Mutants of a minibinder against thioredoxin

The target was thioredoxin from Sphingomonadales.

Target sequence: MAAKITDITGMDFATATADGAAMVLLDLWSPTCAPCKALAPILEDLAADFAGEVQVYKADVSRDQALAERFAARSLPTLALCRGGVEIDRIVGLRSRAQLTLWLESHL

Starting binder sequence: MSELERLAIQAFEKYKDADEDYIYYYGLMFYMENYAGPGYLEVEDQNEFFYYFDKLVQEYLNQ

Predicted complex (target, then binder):
């Protein structure tokens, strides 16, 4: 199985992401977010393309108020990019796979 | 009807029988090809398009 996106809903962020790559990409989504559904195939491609460099996670913020508050996820989807447990950048809303690829590359 | 509702109907008619795992991704591609150019990042427009698109998809799948 190619790289998968690990669901960390309900987990402690630091603990759940401690054993991954130096950079962490967190997809903050909810079941009622229609645009969030468009992002899933793109994130699967990114997880495979950046394996070893960026670890991709997802969390359902409708079921994890602590993560929603920590990342101030007021608009969805939100893609939070973290290094060393600290958010270094984010994207709100939809982008193309090419745009997200360039964005991740700019942080490597 | 708004331009974004009209666009959502067109996207729905094109992709309503596509694989459920990809129908929203195809909706996004249609939106980007026919409304949003490179660098156009209006989240409110994305949300309006997907509001109508999702409504059509959900009604169709619940038949």
């Amino acid at each position: 199985m190619a790289a998968k996106i690990t669901d960390i809903t309900g987990m402690d962020f630091a603990t759940a992401t401690a054993d991954g790559a130096a950079m962490v990409l967190l997809d903050l989504w909810s079941p009622t977010c229609a645009p969030c559904k468009a992002l899933a195939p793109i994130l699967e491609d990114l997880a495979a393309d950046f394996a070893g460099e960026v670890q991709v996670y997802k969390a359902d913020v409708s079921r994890d108020q602590a993560l929603a508050e920590r990342f101030a996820a007021r608009s969805l989807p939100t893609l939070a990019l973290c290094r060393g447990g600290v958010e270094i950048d984010r994207i709100v809303g939809l982008r193309s796979r090419a745009q997200l690829t360039l964005w991740l590359e700019s942080h490597l | 009807m708004s331009e974004l509702e009209r666009l959502a109907i067109q996207a729905f008619e094109k992709y309503k029988d596509a694989d459920e795992d990809y129908i929203y991704y195809y909706g996004l591609m249609f939106y980007m090809e026919n409304y949003a150019g490179p660098g156009y990042l209006e989240v409110e427009d994305q949300n309006e398009f997907f509001y109508y698109f999702d409504k059509l998809v959900q009604e169709y799948l619940n038949q």

Every structure and outcome below reflects a computed view of the interface, and none was measured in an experiment.

Carrying V43I/F50W/Q58Y, the binder was predicted to bind worse than the starting design, which remained the parent sequence. In the binder's third helix, Phe50 had rested against target Ala34, Pro35, Ala38 and Leu94, and the bulkier Trp50 lost Leu94. Binder Gln46 also lost its hydrogen bond to the Leu94 backbone, while Ile43 and Tyr58 gave up their predecessors' faint contacts. A looser hold on that target loop may explain the decline, though no mutation was isolated.

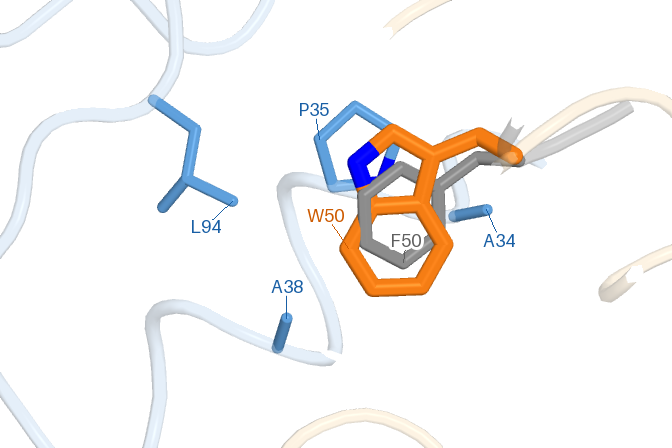
F50W beside target Ala34, Pro35, Ala38 and Leu94, with the old side chain gray, the new one orange and target residues blue. Each close-up shows one of several predicted models, with close polar atoms joined by dashes; the description keeps to bonds found in a majority of the models.

Incorporating D21K/G39D/Q46E was predicted to reduce affinity sharply. Binder Lys21 gained a salt bridge to target Glu44, Asp39 only grazed target Gln99, as glycine had, and Glu46 kept the hydrogen bond to the target's Leu94 backbone. These contacts did not explain the loss, although a charge against hydrophobic Leu94 could have been costly.

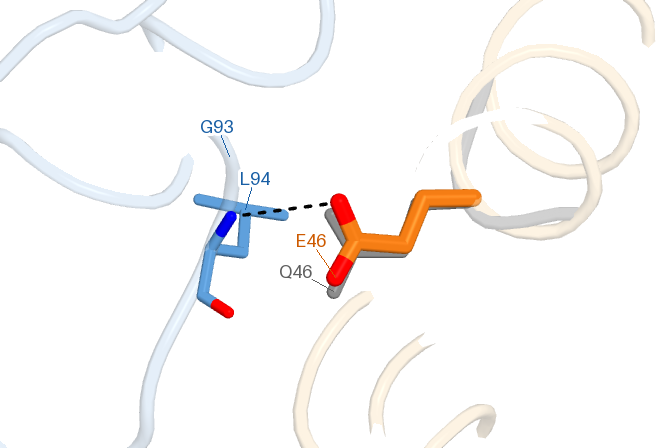
Q46E with target Gly93 and Leu94.

The Y24T mutant's modelled affinity sank far below that of the parent sequence. Tyr24, in the binder's second helix, had lain against target Lys37 and Ala38. With threonine, the binder could not be placed reliably, suggesting that a short side chain could not stand in for the ring.

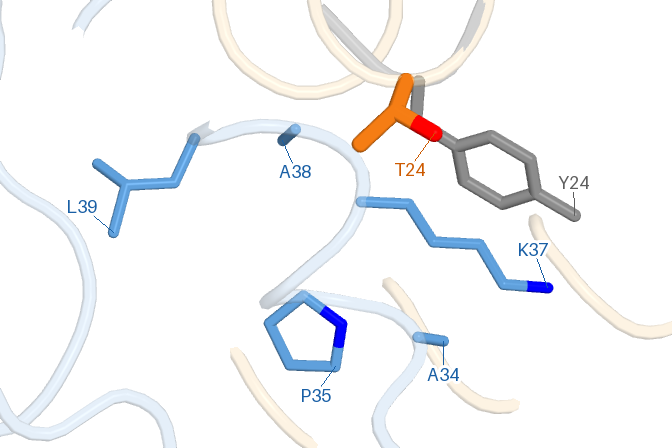
Y24T laid onto the parent's pose, near target Ala34, Pro35, Lys37 and Ala38.

Predicted affinity following D21K/P38E/G39D turned out higher, and this mutant became the parent sequence. Binder Lys21 again paired with target Glu44, where aspartate had only brushed target Pro41. In the binder's loop, Pro38 had made no lasting contact, whereas Glu38 met target Ser96 and Gln99 and formed a backbone hydrogen bond to the latter. Asp39 stayed peripheral. Since D21K/G39D had also accompanied Q46E, the contrast suggested that Glu46 hurt, Glu38 helped, or both.

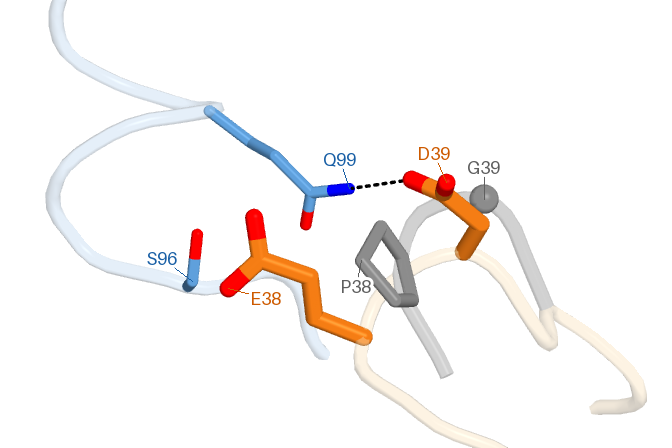
P38E/G39D with target Ser96 and Gln99.

In silico, the Y25R mutant's affinity declined steeply relative to the parent sequence. Binder Tyr25 had leaned on target Ile42. Arginine kept that contact, reached target Pro41 and formed a salt bridge with Asp45, but it also sat near the target's Arg97. Repulsion between like charges, or loss of the aromatic ring, may have outweighed the new bridge.

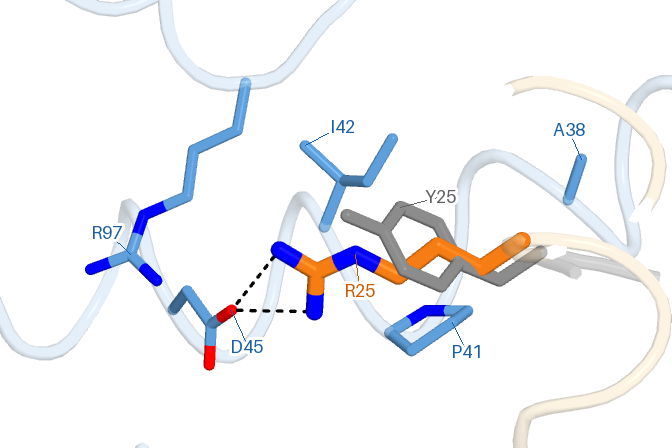
Y25R among target Pro41, Ile42, Asp45 and Arg97.

Carrying K21D/L41I/Q46Y, the binder was expected to bind about like the parent sequence, which was retained. Binder Tyr46 preserved the hydrogen bond to the target's Leu94 backbone and extended to Pro35 and Gly93, while Ile41 touched target Leu94 as well as Arg95. However, Asp21 gave up the bridge to target Glu44, and binder Asp54 lost its bridge to target Lys37. Gains and losses may have cancelled.

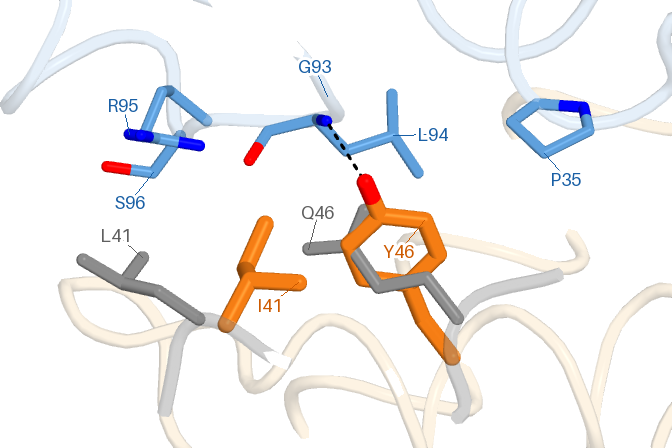
L41I/Q46Y with target Pro35, Gly93, Leu94 and Arg95.

Incorporating K21S/Y22R/F50M greatly reduced computed affinity. The mutations removed the binder lysine that paired with target Glu44, the tyrosine on target Pro41 and the phenylalanine spanning the patch around target Pro35 and Leu94. No dependable binding geometry emerged, so the loss could not be assigned to any one of them.

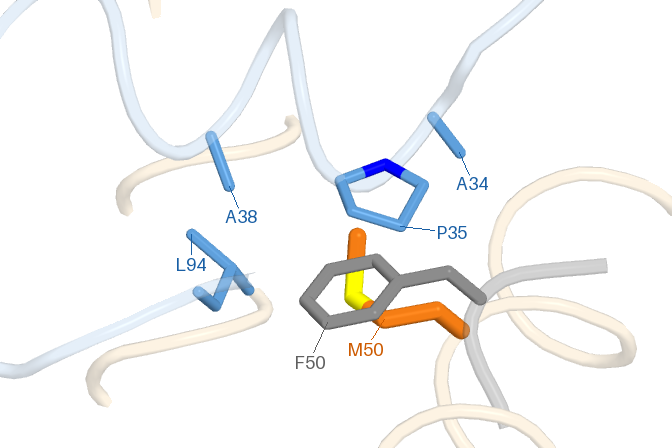
F50M with target Ala34, Pro35, Ala38 and Leu94.

The Y25I mutant's predicted affinity fell well below that of the parent sequence. Binder Ile25 kept target Ile42 and added Ala38 and Pro41, but binder Tyr22 lost its contact with Pro41. With both a charged and an aliphatic replacement faring badly, position 25 seemed to favor something particular to tyrosine, perhaps its flat ring or hydroxyl.

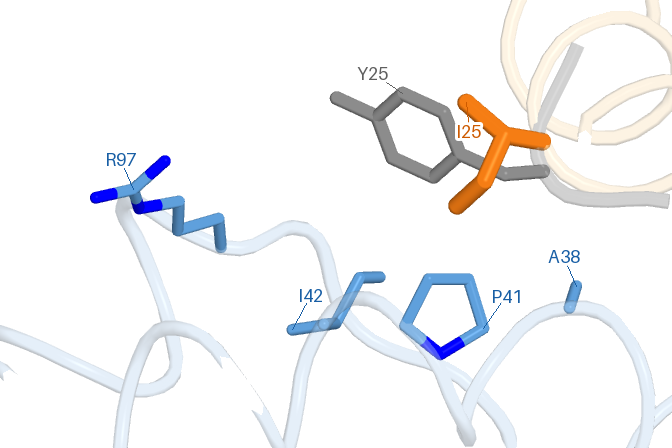
Y25I with target Ala38, Pro41, Ile42 and Arg97.

Computed affinity following K21F/E38L/L41Y came out lower. Binder Phe21 lay on target Ala40, Pro41 and Glu44 but could not form a salt bridge. In the binder's loop, Leu38 let go of target Ser96 and Gln99, and Tyr41 lost leucine's contact with target Arg95. Hydrophobic side chains were plausibly a poor match for these polar margins of the site.

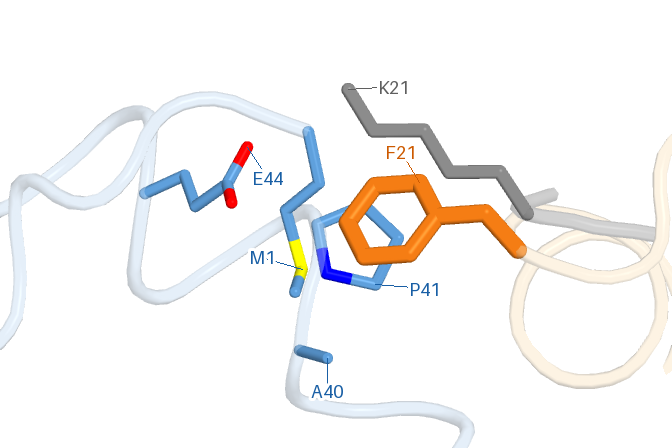
K21F with target Ala40, Pro41 and Glu44.

In silico, the Y24W mutant's affinity declined relative to the parent sequence. Binder Trp24 touched target Lys37 and Ala38 just as tyrosine had, so the contacts offered no clear cause. The penalty was milder than with threonine, consistent with a larger aromatic ring being a partial substitute.

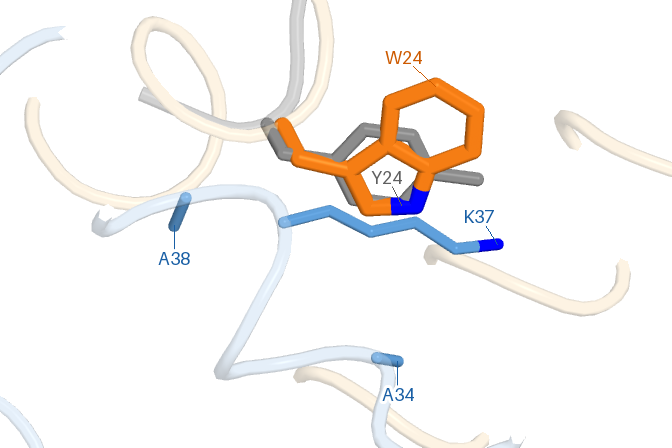
Y24W with target Ala34, Lys37 and Ala38.

Carrying V43S, the binder was predicted to bind far worse than the parent sequence. Val43, in the binder's third helix, had only skimmed target Ser75, Val92 and Gly93. Serine made no stable contact, and the binder shifted. Despite some new contacts elsewhere, binder Met32 left target Ser96, Leu41 left target Arg95, and Glu38 lost its hydrogen bond to target Gln99. The nonpolar valine may have helped to seat the binder.

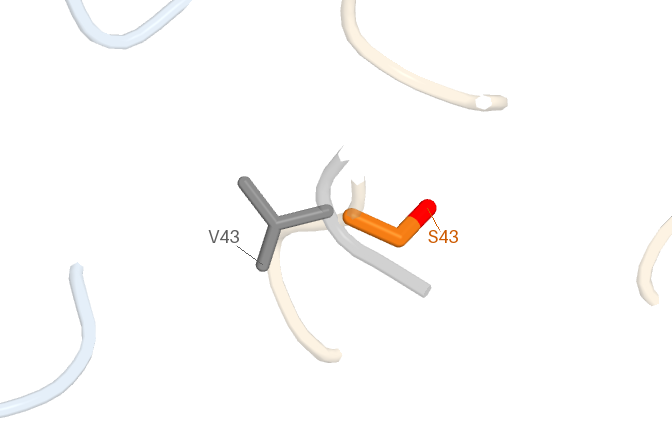
V43S, with the old binder laid onto the new pose and no target residue near enough to draw.

Incorporating Y24V was predicted to cut affinity severely, and it left the binder's placement uncertain. Valine resembles threonine in shape but is nonpolar, so hydrophobicity alone appeared insufficient at binder position 24. Covering target Lys37 and Ala38 probably required the reach of a ring.

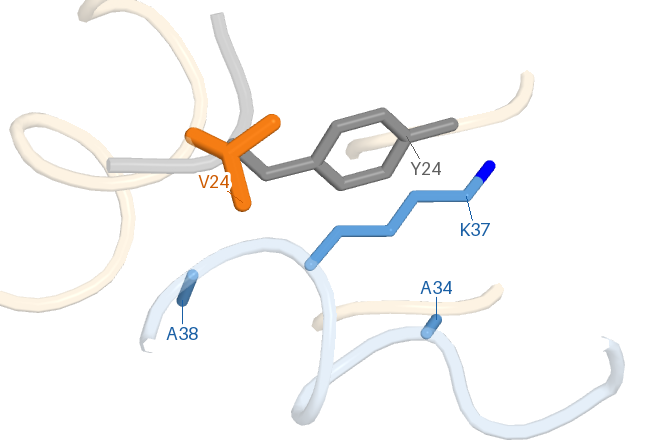
Y24V with target Ala34, Lys37 and Ala38.

The L28F mutant's modelled affinity rose above that of the parent sequence, and the mutation was carried forward. In the binder's second helix, Leu28 had touched target Ala38 and Leu94. Phe28 reached Ile42, Leu94 and Arg95, spanning the target's helix and loop. Binder Tyr24 also gained target Ala34, although Asp54 lost its salt bridge to target Lys37. The larger ring probably filled this mostly hydrophobic space more completely.

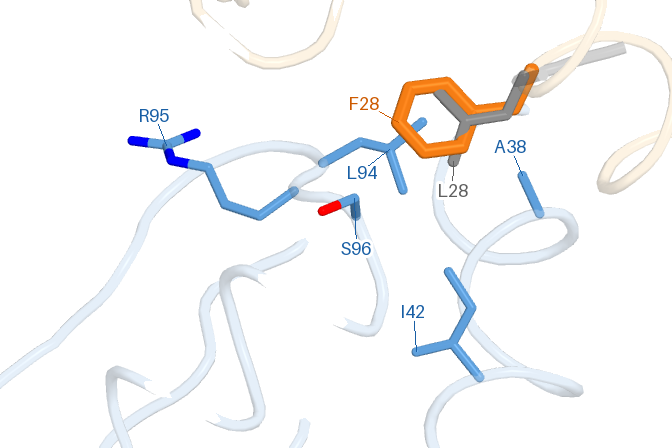
L28F among target Ala38, Ile42, Leu94 and Arg95.

Predicted affinity following E38P was essentially unchanged, and the parent sequence kept Glu38. Restoring proline to the binder's loop removed the contact with target Ser96 but preserved the backbone hydrogen bond to target Gln99. The glutamate side chain thus seemed dispensable in this background, a caution against crediting it alone for the earlier gain.

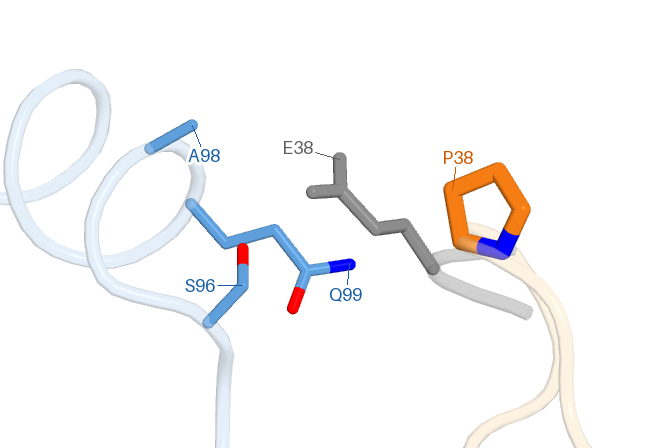
E38P with target Ser96, Ala98 and Gln99.

In silico, the Q46W mutant's affinity dropped far below that of the parent sequence. Binder Gln46 had lain against target Leu94 and hydrogen-bonded to its backbone. With tryptophan, no trustworthy arrangement of the complex was found. The broad, rigid indole may have been unable to fit while keeping that bond.

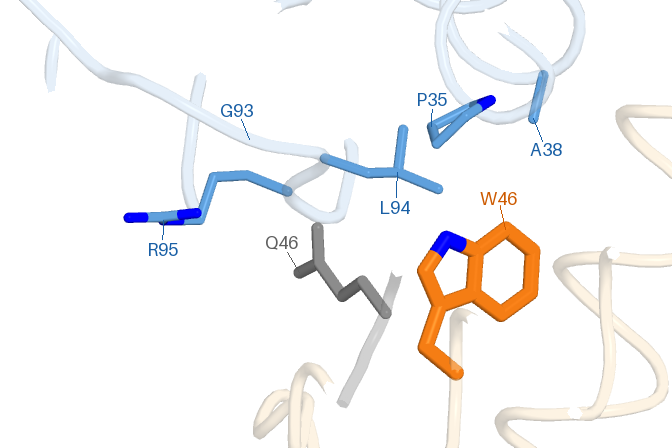
Q46W with target Pro35, Gly93, Leu94 and Arg95.

Carrying F50S, the binder was expected to bind much more weakly than the parent sequence. Of the target residues under binder Phe50, serine kept only Pro35, losing Ala34, Ala38 and Leu94. The salt bridge from binder Asp54 to target Lys37 returned, but apparently could not compensate for uncovering this hydrophobic patch.

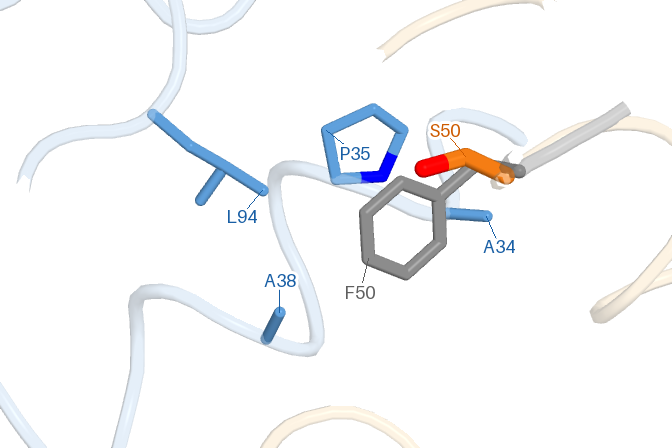
F50S with target Ala34, Pro35, Ala38 and Leu94.

Incorporating Q46Y boosted predicted affinity, giving a new parent sequence. Binder Tyr46 kept glutamine's contact with target Leu94 and the hydrogen bond to its backbone, and added target Pro35. Binder Phe28 also gained target Ala38, while Glu38 gained a hydrogen bond to target Ser96 and contact with Gln99. Tyrosine probably suited the site by combining a ring with a hydrogen-bonding tip. Its earlier benefit may have been masked by K21D/L41I, or it may have needed Phe28.

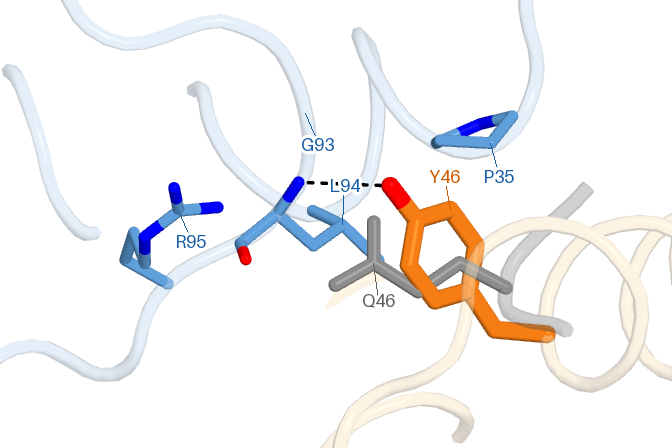
Q46Y with target Pro35, Gly93, Leu94 and Arg95.

The E3K/Y22K/E38D mutant's computed affinity sank below that of the parent sequence. Position 3, in the binder's first helix, made no lasting target contact with either residue. Lys22 only grazed target Pro41, where tyrosine had rested, and the shorter Asp38 lost the hydrogen bonds to target Ser96 and Gln99. Binder Lys21 also lost its bridge to target Glu44. Any of these interface losses could have contributed.

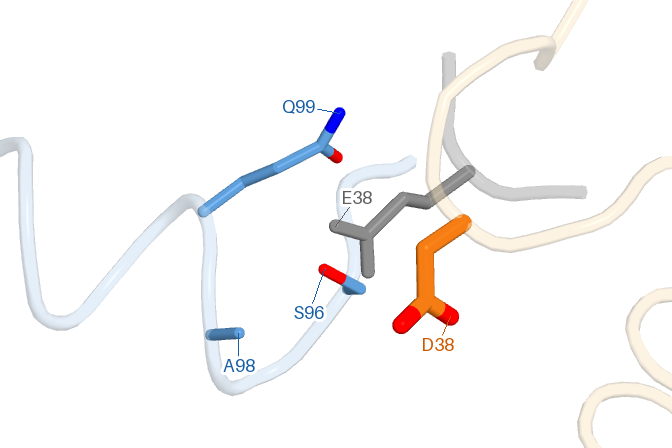
E38D with target Ser96, Ala98 and Gln99.

Modelled affinity following L41F/Y46I/F50E turned out far lower, and the binder adopted a different pose. Binder Phe41 met target Ser75 and Leu76 instead of Arg95. Ile46 kept target Pro35 but lost the hydrogen bond to Leu94, and Glu50 kept only target Ala34. Putting a charge on the hydrophobic patch while removing that bond probably disfavored the earlier arrangement.

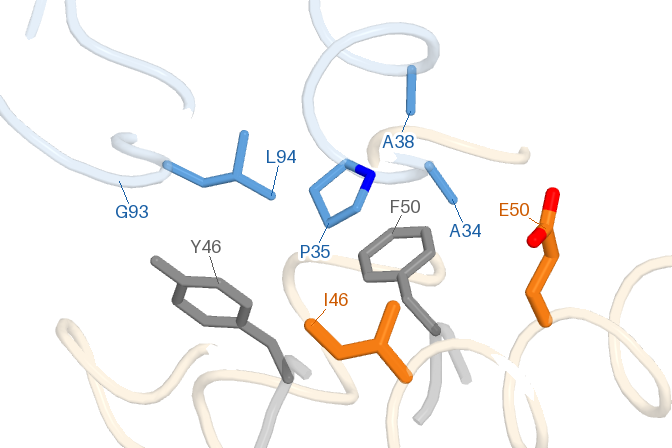
Y46I/F50E with target Ala34, Pro35, Ala38 and Leu94.

The best design carried D21K/L28F/P38E/G39D/Q46Y. Its interface was modelled with confidence, and it was predicted to bind far better than the starting design.

Final binder sequence: MSELERLAIQAFEKYKDADEKYIYYYGFMFYMENYAGEDYLEVEDYNEFFYYFDKLVQEYLNQ

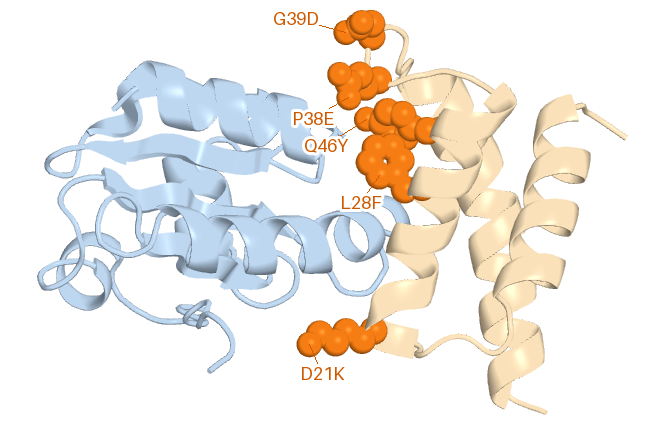
The final complex, with the target pale blue, the binder pale orange and side chains that differ from the start as orange spheres.

Overall, the predictions favored aromatic side chains over the target's hydrophobic surface of Ala34, Pro35, Ala38, Pro41, Ile42 and Leu94. Single mutations supported binder Phe28 between the target's helix and loop, Phe50 over the neighboring patch, and Tyr46 covering target Pro35 while bonding to the Leu94 backbone. They also supported Tyr24 against target Lys37 and Ala38, and Tyr25, which in the final design lay on target Pro41 and Ile42 and hydrogen-bonded to Arg97. Binder Val43 was worth keeping despite its faint contacts.

Around this core, the favored design had binder Lys21 opposite target Glu44, Tyr22 on target Pro41 and Leu41 on target Arg95, although these positions changed only in combinations. Glutamate and proline served about equally at binder position 38, where both could keep a backbone hydrogen bond to target Gln99.

The predictions disfavored small or aliphatic replacements for the core rings, tryptophan at binder positions 24 and 46 and possibly 50, and arginine near target Arg97. Mutants that placed glutamate at 46 or 50 also fared badly. An added salt bridge did not rescue any mutant that had lost a core aromatic residue.